Engineer: The target is Gp41 from Naesvirus, possibly just one domain of it: MSRFRTVEVAMKGSQRTDGQKCYAVCFAGNEPLEVRVKQPRGWYTLWLQGEPFKNRIAMDAIKAARAA

The starting antibody Fv, numbered sequentially along each chain, is: VH: QVQLQQPGAELVMPGASVKLSCKASGYTFTDYYMHWVKQRPGEGLEWIGEIYPGDGKTNDNQKFKGKATLTVDKSSSTAYMQLSSLTSEDSAVYYCARNRDGHTRYLSLAYWGQGTSVTVSS VL: DIQMTQSPSSLSASLGGKVTITCKASQDIKYRLAWYQHKPGKGPRLLIHYAALLQPGIPSRFSGSGSGRDYSFSISNLEPVDIATYYCLQYRGDRTFGAGTKLELK

The two are predicted to dock like this:
Amino acid sequence: MSRFRTVEVAMKGSQRTDGQKCYAVCFAGNEPLEVRVKQPRGWYTLWLQGEPFKNRIAMDAIKAARAA
Amino acid sequence: QVQLQQPGAELVMPGASVKLSCKASGYTFTDYYMHWVKQRPGEGLEWIGEIYPGDGKTNDNQKFKGKATLTVDKSSSTAYMQLSSLTSEDSAVYYCARNRDGHTRYLSLAYWGQGTSVTVSS
Amino acid sequence: DIQMTQSPSSLSASLGGKVTITCKASQDIKYRLAWYQHKPGKGPRLLIHYAALLQPGIPSRFSGSGSGRDYSFSISNLEPVDIATYYCLQYRGDRTFGAGTKLELK
Repeated sequence: MSRFRTVEVAMKGSQRTDGQKCYAVCFAGNEPLEVRVKQPRGWYTLWLQGEPFKNRIAMDAIKAARAA
Repeated sequence: QVQLQQPGAELVMPGASVKLSCKASGYTFTDYYMHWVKQRPGEGLEWIGEIYPGDGKTNDNQKFKGKATLTVDKSSSTAYMQLSSLTSEDSAVYYCARNRDGHTRYLSLAYWGQGTSVTVSS
Repeated sequence: DIQMTQSPSSLSASLGGKVTITCKASQDIKYRLAWYQHKPGKGPRLLIHYAALLQPGIPSRFSGSGSGRDYSFSISNLEPVDIATYYCLQYRGDRTFGAGTKLELK
């Protein structure tokens, strides 16, 4: 089909009191292109390819998506 | 449901100003860039600019500097575009559109209003 | 300032057929390209973002591909509902639309 795909993963957010959150990781082949998080009122982009990581959550989401 | 509500039409006189509205609902208004897009009859889509409602900062296409002014009213979740010194070149449909995701600036425009048709006539 | 060259400006094709539309950017836009369907009286509808990722609810007969400066959009198994004007949009920087492609069915 397409070499582009989106993998959704559930994992704890960055706050100690966070429950499980839904993250979506988009890939082109094996290359991650973006990481998004679903919040109660909408989606937010955490990371785009070519930008530095601002915290561990986007890196962890990519790692989780690869293991899925 | 994300919705962007725009008035259907505005009839205005040359030389006047008009303030177009875009009422947003179904999301946290202050977190998502709002855009304005112009389409003259028989022509393509043209990006006017964007505003981040959280801080009111704008990024505008230089072509529209002095013509279009973007503002928001956070209390009513409404974005505005004022067009000044109207001429026949300003007769067009004007759309508001929202970024796909919150906070990040450079994203596709995923949600659109139905457009306001502005007619500038004597 | 990134310019987008979209071709062709118009297409005429048969039901059940396939069409392909291209957009070329003046510089590398690193997959930051979207495709829109626009019908009179409605707001544009986002079909594809990130060059190739379909929006939820968009049929798989719509597809996109490309990299760097060169991007393509295709519709297979054409239906009457596909009569529209199609636009690309780059979002690597300030937004720039292609000039549009009017699709008509024979």

How does it sit?

Analyst: Every structure and binding effect here is predicted by computation, not measured. Heavy CDR-H3 lies along the target strand bearing W43, Y44 and T45, and forms salt bridges with target E34 and R36. Heavy CDR-H1 meets target R41 and Y44, while the light chain covers target F4, C26 and L33.

Engineer: The first trial is heavy D101R. What does the aspartate touch, and what happens?

Analyst: It pairs with target R36, hydrogen-bonds to T45 and rests against W43 and Y44. The variant is predicted to bind much more weakly, with no reliable pose. Arginine probably crowds the site and repels target R36.

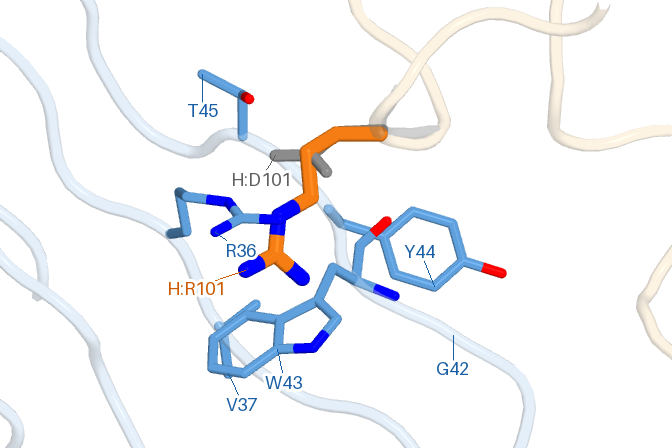
Heavy D101R overlaid on the parent pose near target R36 and T45, with the old side chain gray, the new orange and target residues blue. The close-ups each come from a single predicted structure, whose polar contacts are dashed; a bond that most other predictions lack is treated as absent in the text.

Engineer: What about heavy D31L + light Y50R?

Analyst: The aspartate hydrogen-bonds to target Y44; the tyrosine lies against target L33 and E34, bonding to the L33 backbone. The pair underperforms in silico. Its placement is uncertain, and either lost hydrogen bond could matter.

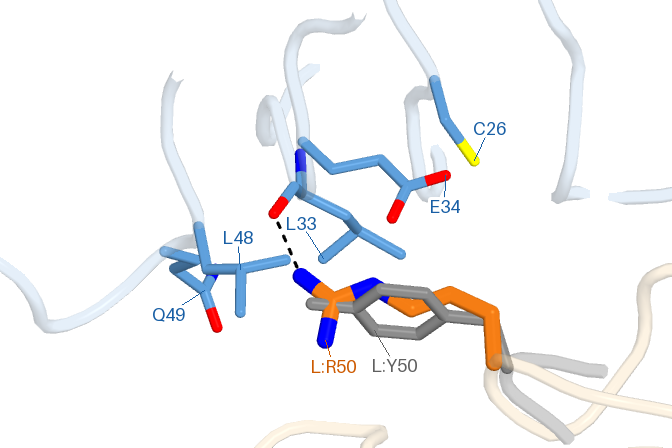
Light Y50R beside target L33 and E34.

Engineer: And heavy G102V?

Analyst: This glycine bonds backbone to backbone with target W43. Valine is predicted to bind far more weakly. No dependable pose emerges; a branched side chain may obstruct that close approach.

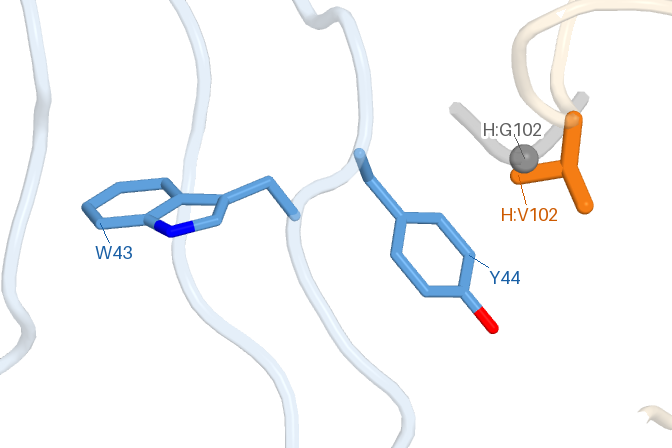
Heavy G102V beside target W43 and Y44.

Engineer: How does heavy R100Q fare?

Analyst: The arginine forms a salt bridge with target E34 and hydrogen-bonds to T45, though it lies against the like-charged R36. Glutamine underperforms badly in silico, leaving the pose unresolved. The salt bridge seems to outweigh the nearby repulsion.

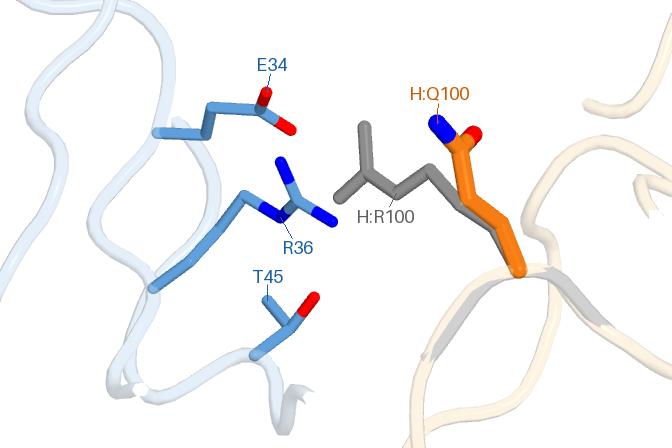
Heavy R100Q overlaid on the parent pose near target E34, R36 and T45.

Engineer: What comes of heavy Y32W + heavy G102M?

Analyst: Both original residues bond to the backbone of target W43, and the tyrosine also leans on Y44. Much weaker binding is predicted, without a trustworthy pose. Added bulk at either position could be responsible.

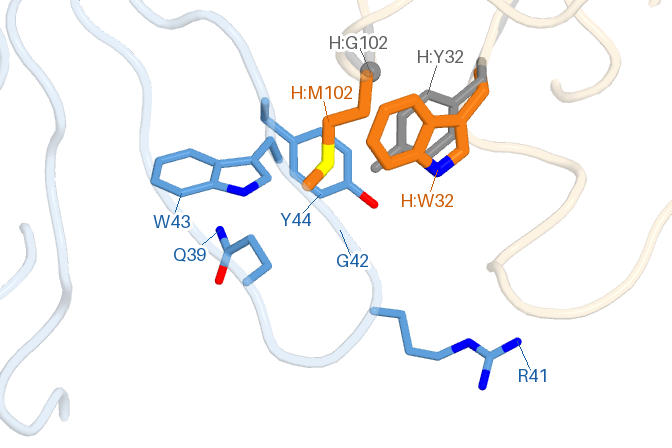
Heavy Y32W + heavy G102M overlaid on the parent pose near target W43 and Y44.

Engineer: And heavy L107Y + light Y50R?

Analyst: The leucine contacts target L48, and the tyrosine covers target L33 and E34. This combination underperforms by a wide margin in silico and has no settled pose. A larger ring or a charge may fit poorly beside those target leucines.

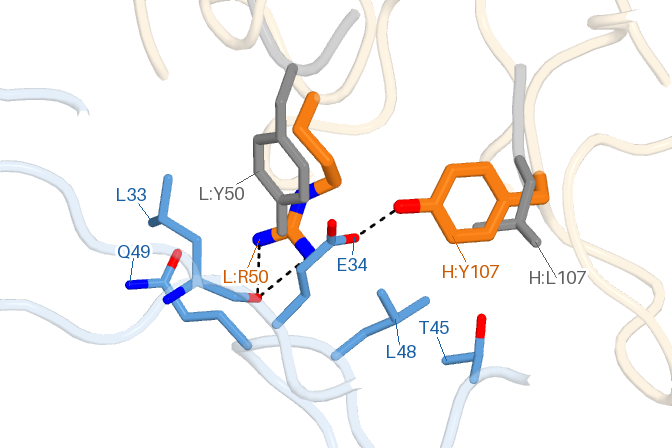
Heavy L107Y + light Y50R near target L33, E34 and L48.

Engineer: What does heavy H103G + light Y50M do?

Analyst: The histidine rests on target Y44, and the tyrosine on L33 and E34. The variant is predicted to bind more tightly and becomes the parent sequence. Glycine makes little contact and methionine keeps target L33, while heavy G102 gains a backbone bond to target T45. Hydrogen bonds from heavy Y27 and T104 disappear. Glycine may let the loop settle against the strand, but the two changes cannot be separated.

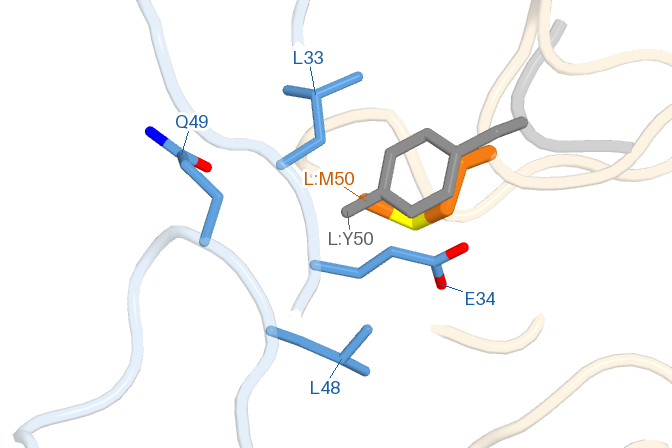
Light Y50M beside target L33 and E34.

Engineer: From there, heavy L107D + light R32K?

Analyst: The leucine now touches target T45 and L48; the arginine touches L48 and bonds to the Q49 backbone. The prediction is far weaker binding, with no credible pose. Placing a carboxylate against hydrophobic target L48 is a plausible cause, though untested alone.

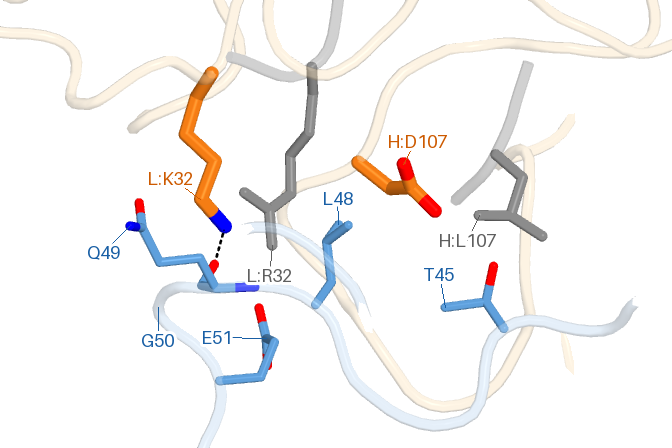
Heavy L107D + light R32K near target T45, L48 and Q49.

Engineer: How about heavy T104S + light L53M?

Analyst: The threonine sits against target T45, the leucine against F4 and C26. Predicted binding is essentially unchanged, so the parent sequence stays. Both replacements keep those contacts, as might be expected of conservative changes.

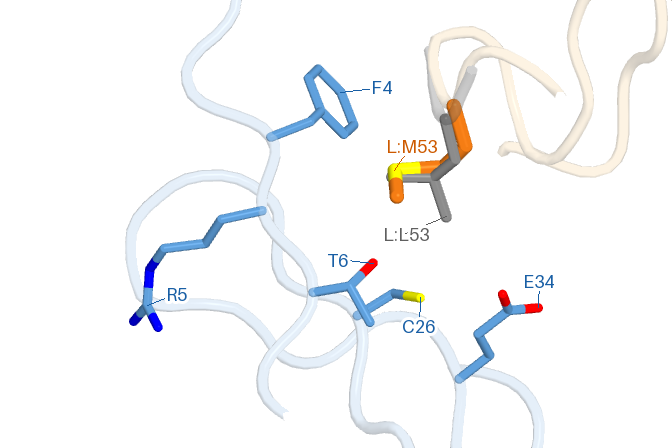
Light L53M beside target F4 and C26.

Engineer: And heavy T104K?

Analyst: The threonine's partner is target T45. Lysine outperforms it in silico and enters the parent sequence. It stretches along target T45, W47 and L48 to form a salt bridge with E51, so both length and charge probably help. Light Y31 also gains contacts with target E31 and Q49, while heavy R100 loses its bond to target T45.

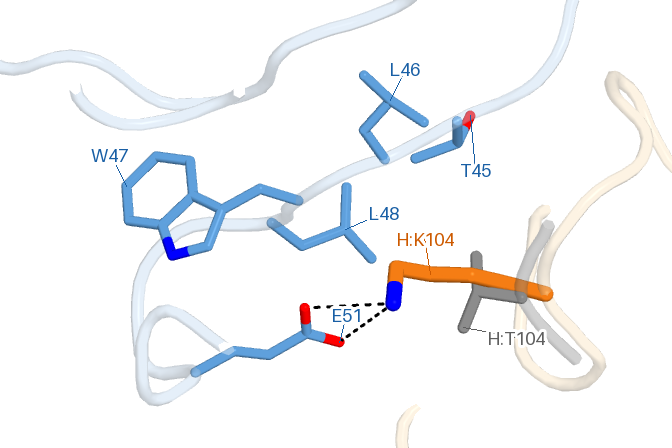
Heavy T104K beside target T45, W47, L48 and E51.

Engineer: What happens with heavy D31N + light R32S?

Analyst: In this parent sequence, the aspartate pairs with target R41 and bonds to Y44; the arginine meets target L48, Q49 and E51. The variant performs about equally in silico and is not kept. Asparagine retains the Y44 bond, while serine has no lasting contact. Both salt bridges appear dispensable.

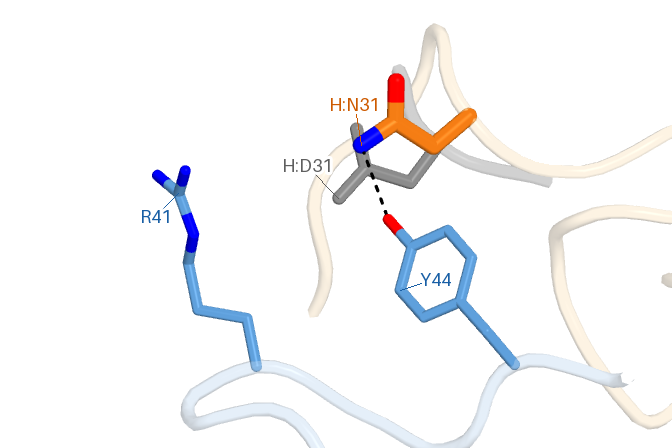
Heavy D31N beside target R41 and Y44.

Engineer: And heavy D101N + light R32K?

Analyst: The aspartate pairs with target R36 and bonds to T45, and the arginine pairs with target E51. Little difference in binding is predicted, and the parent sequence stands. Asparagine hydrogen-bonds to target E34 and T45 and still fits against W43 and Y44; lysine only grazes Q49. Shape and hydrogen bonding may matter more at heavy 101 than negative charge.

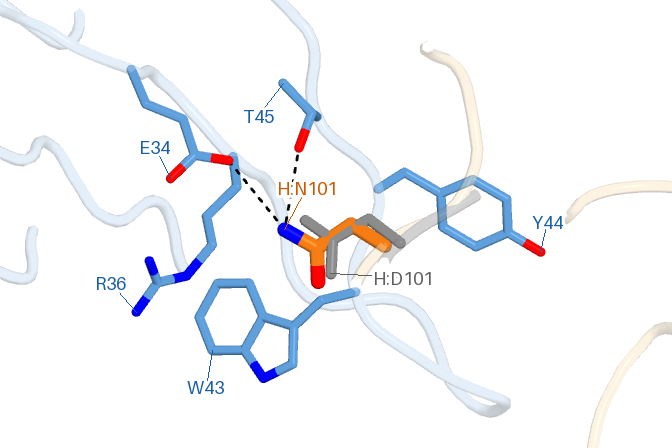
Heavy D101N beside target E34, R36 and T45.

Engineer: What of heavy Y32H + heavy G103S?

Analyst: The tyrosine here bonds to the backbone of target R41, and the glycine skims Y44 and T45. The pair is predicted to bind more weakly. Histidine lies against target Y44, serine finds no regular partner, and heavy G102 loses its backbone bond to target T45. That loss fits a loop that prefers glycine at heavy 103, though histidine may contribute.

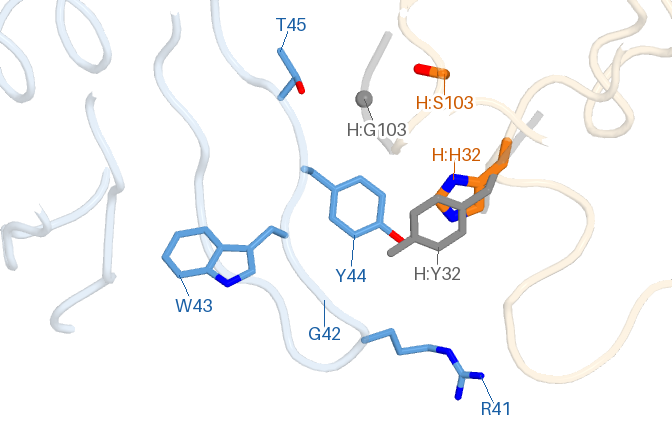
Heavy Y32H + heavy G103S near target R41, Y44 and T45.

Engineer: How does heavy L107N compare?

Analyst: The leucine rests on target T45. Asparagine underperforms in silico. It gains a hydrogen bond to T45, but heavy K104 loses contact with target W47 and L48. Leucine's hydrophobic bulk probably supports the neighboring packing.

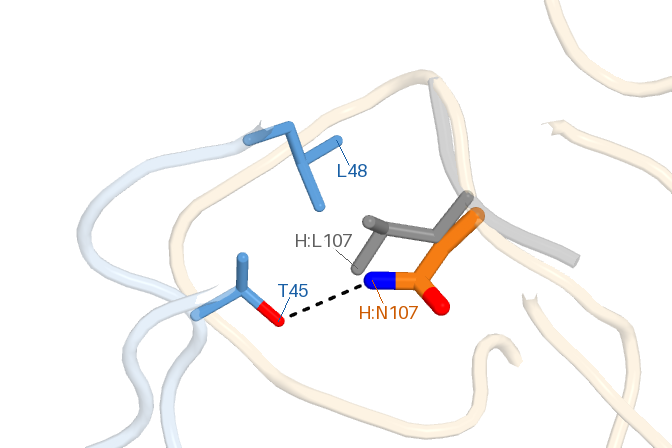
Heavy L107N beside target T45 and L48.

Engineer: And heavy Y106L + light M50Y?

Analyst: The tyrosine only brushes target L48, while the methionine contacts L33 and L48. Tighter binding is predicted, making this the parent sequence. The new leucine remains peripheral, but the restored light Y50 covers target C26, L33 and E34 and hydrogen-bonds to E34. Heavy Y27 and T28 also regain bonds to target R41. The ring and hydroxyl plausibly help, although neither change is isolated.

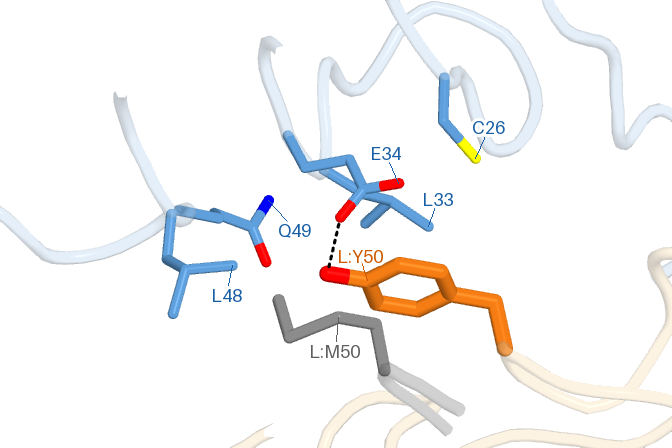
Light M50Y beside target C26, L33 and E34.

Engineer: What about heavy Y32E + light R32Y?

Analyst: The tyrosine lies against target Y44 and bonds to the W43 backbone; the arginine bonds to the Q49 backbone. This variant is predicted to bind more weakly. The new light tyrosine keeps the Q49 bond, but glutamate scarcely reaches Y44. Despite new bonds from CDR-H3, heavy Y27, T28 and D31 lose theirs, suggesting that the heavy Y32 ring steadies CDR-H1.

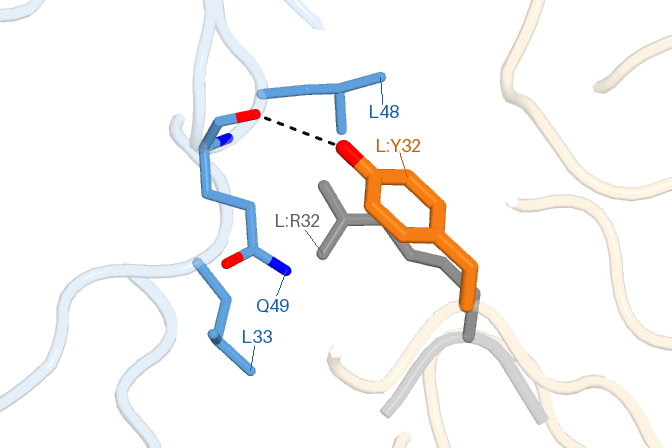
Light R32Y beside target L48 and Q49.

Engineer: And heavy Y27E + heavy D31E?

Analyst: The tyrosine's backbone bonds to target R41, and the aspartate bonds to Y44. The pair underperforms sharply in silico, with no convincing pose. Removing the ring might reshape CDR-H1, or the longer acid might miss Y44; the contacts cannot say which.

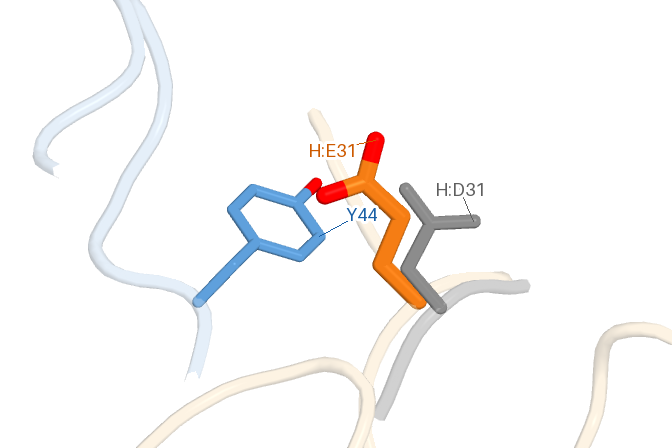
Heavy D31E overlaid on the parent pose beside target Y44.

Engineer: Which design is best overall?

Analyst: It carries heavy H103G + heavy T104K + heavy Y106L, with the original light chain. It has a confidently modelled interface and is predicted to bind far more tightly than the start: VH: QVQLQQPGAELVMPGASVKLSCKASGYTFTDYYMHWVKQRPGEGLEWIGEIYPGDGKTNDNQKFKGKATLTVDKSSSTAYMQLSSLTSEDSAVYYCARNRDGGKRLLSLAYWGQGTSVTVSS VL: DIQMTQSPSSLSASLGGKVTITCKASQDIKYRLAWYQHKPGKGPRLLIHYAALLQPGIPSRFSGSGSGRDYSFSISNLEPVDIATYYCLQYRGDRTFGAGTKLELK

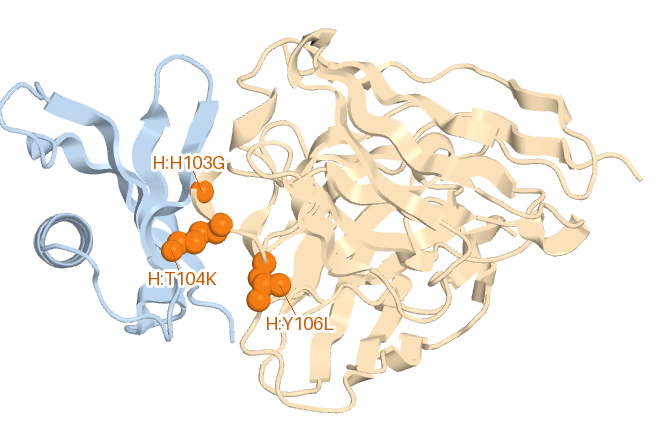
The final complex, with the target pale blue, the binder pale orange and changed side chains as orange spheres.

Engineer: What does this target want from a binder?

Analyst: The predictions favor a CDR-H3 that hugs target W43 to T45, with glycine at heavy 102 and probably 103. They favor arginine at heavy 100 for target E34, aspartate or asparagine at heavy 101, lysine at heavy 104 reaching target E51, and leucine at heavy 107 near target L48.

Around that loop, they lean toward tyrosine at heavy 32 and a short polar residue at heavy 31, both against target Y44, plus tyrosine at light 50 over target L33 and E34. Leucine or methionine at light 53 covers target F4 and C26, and light 32 appears tolerant.

They disfavor arginine at heavy 101, bulk at heavy 102, losing the charge at heavy 100 and polar replacements at heavy 107. Arginine at light 50 and glutamates in CDR-H1 also look unfavorable, though they appear only in paired changes.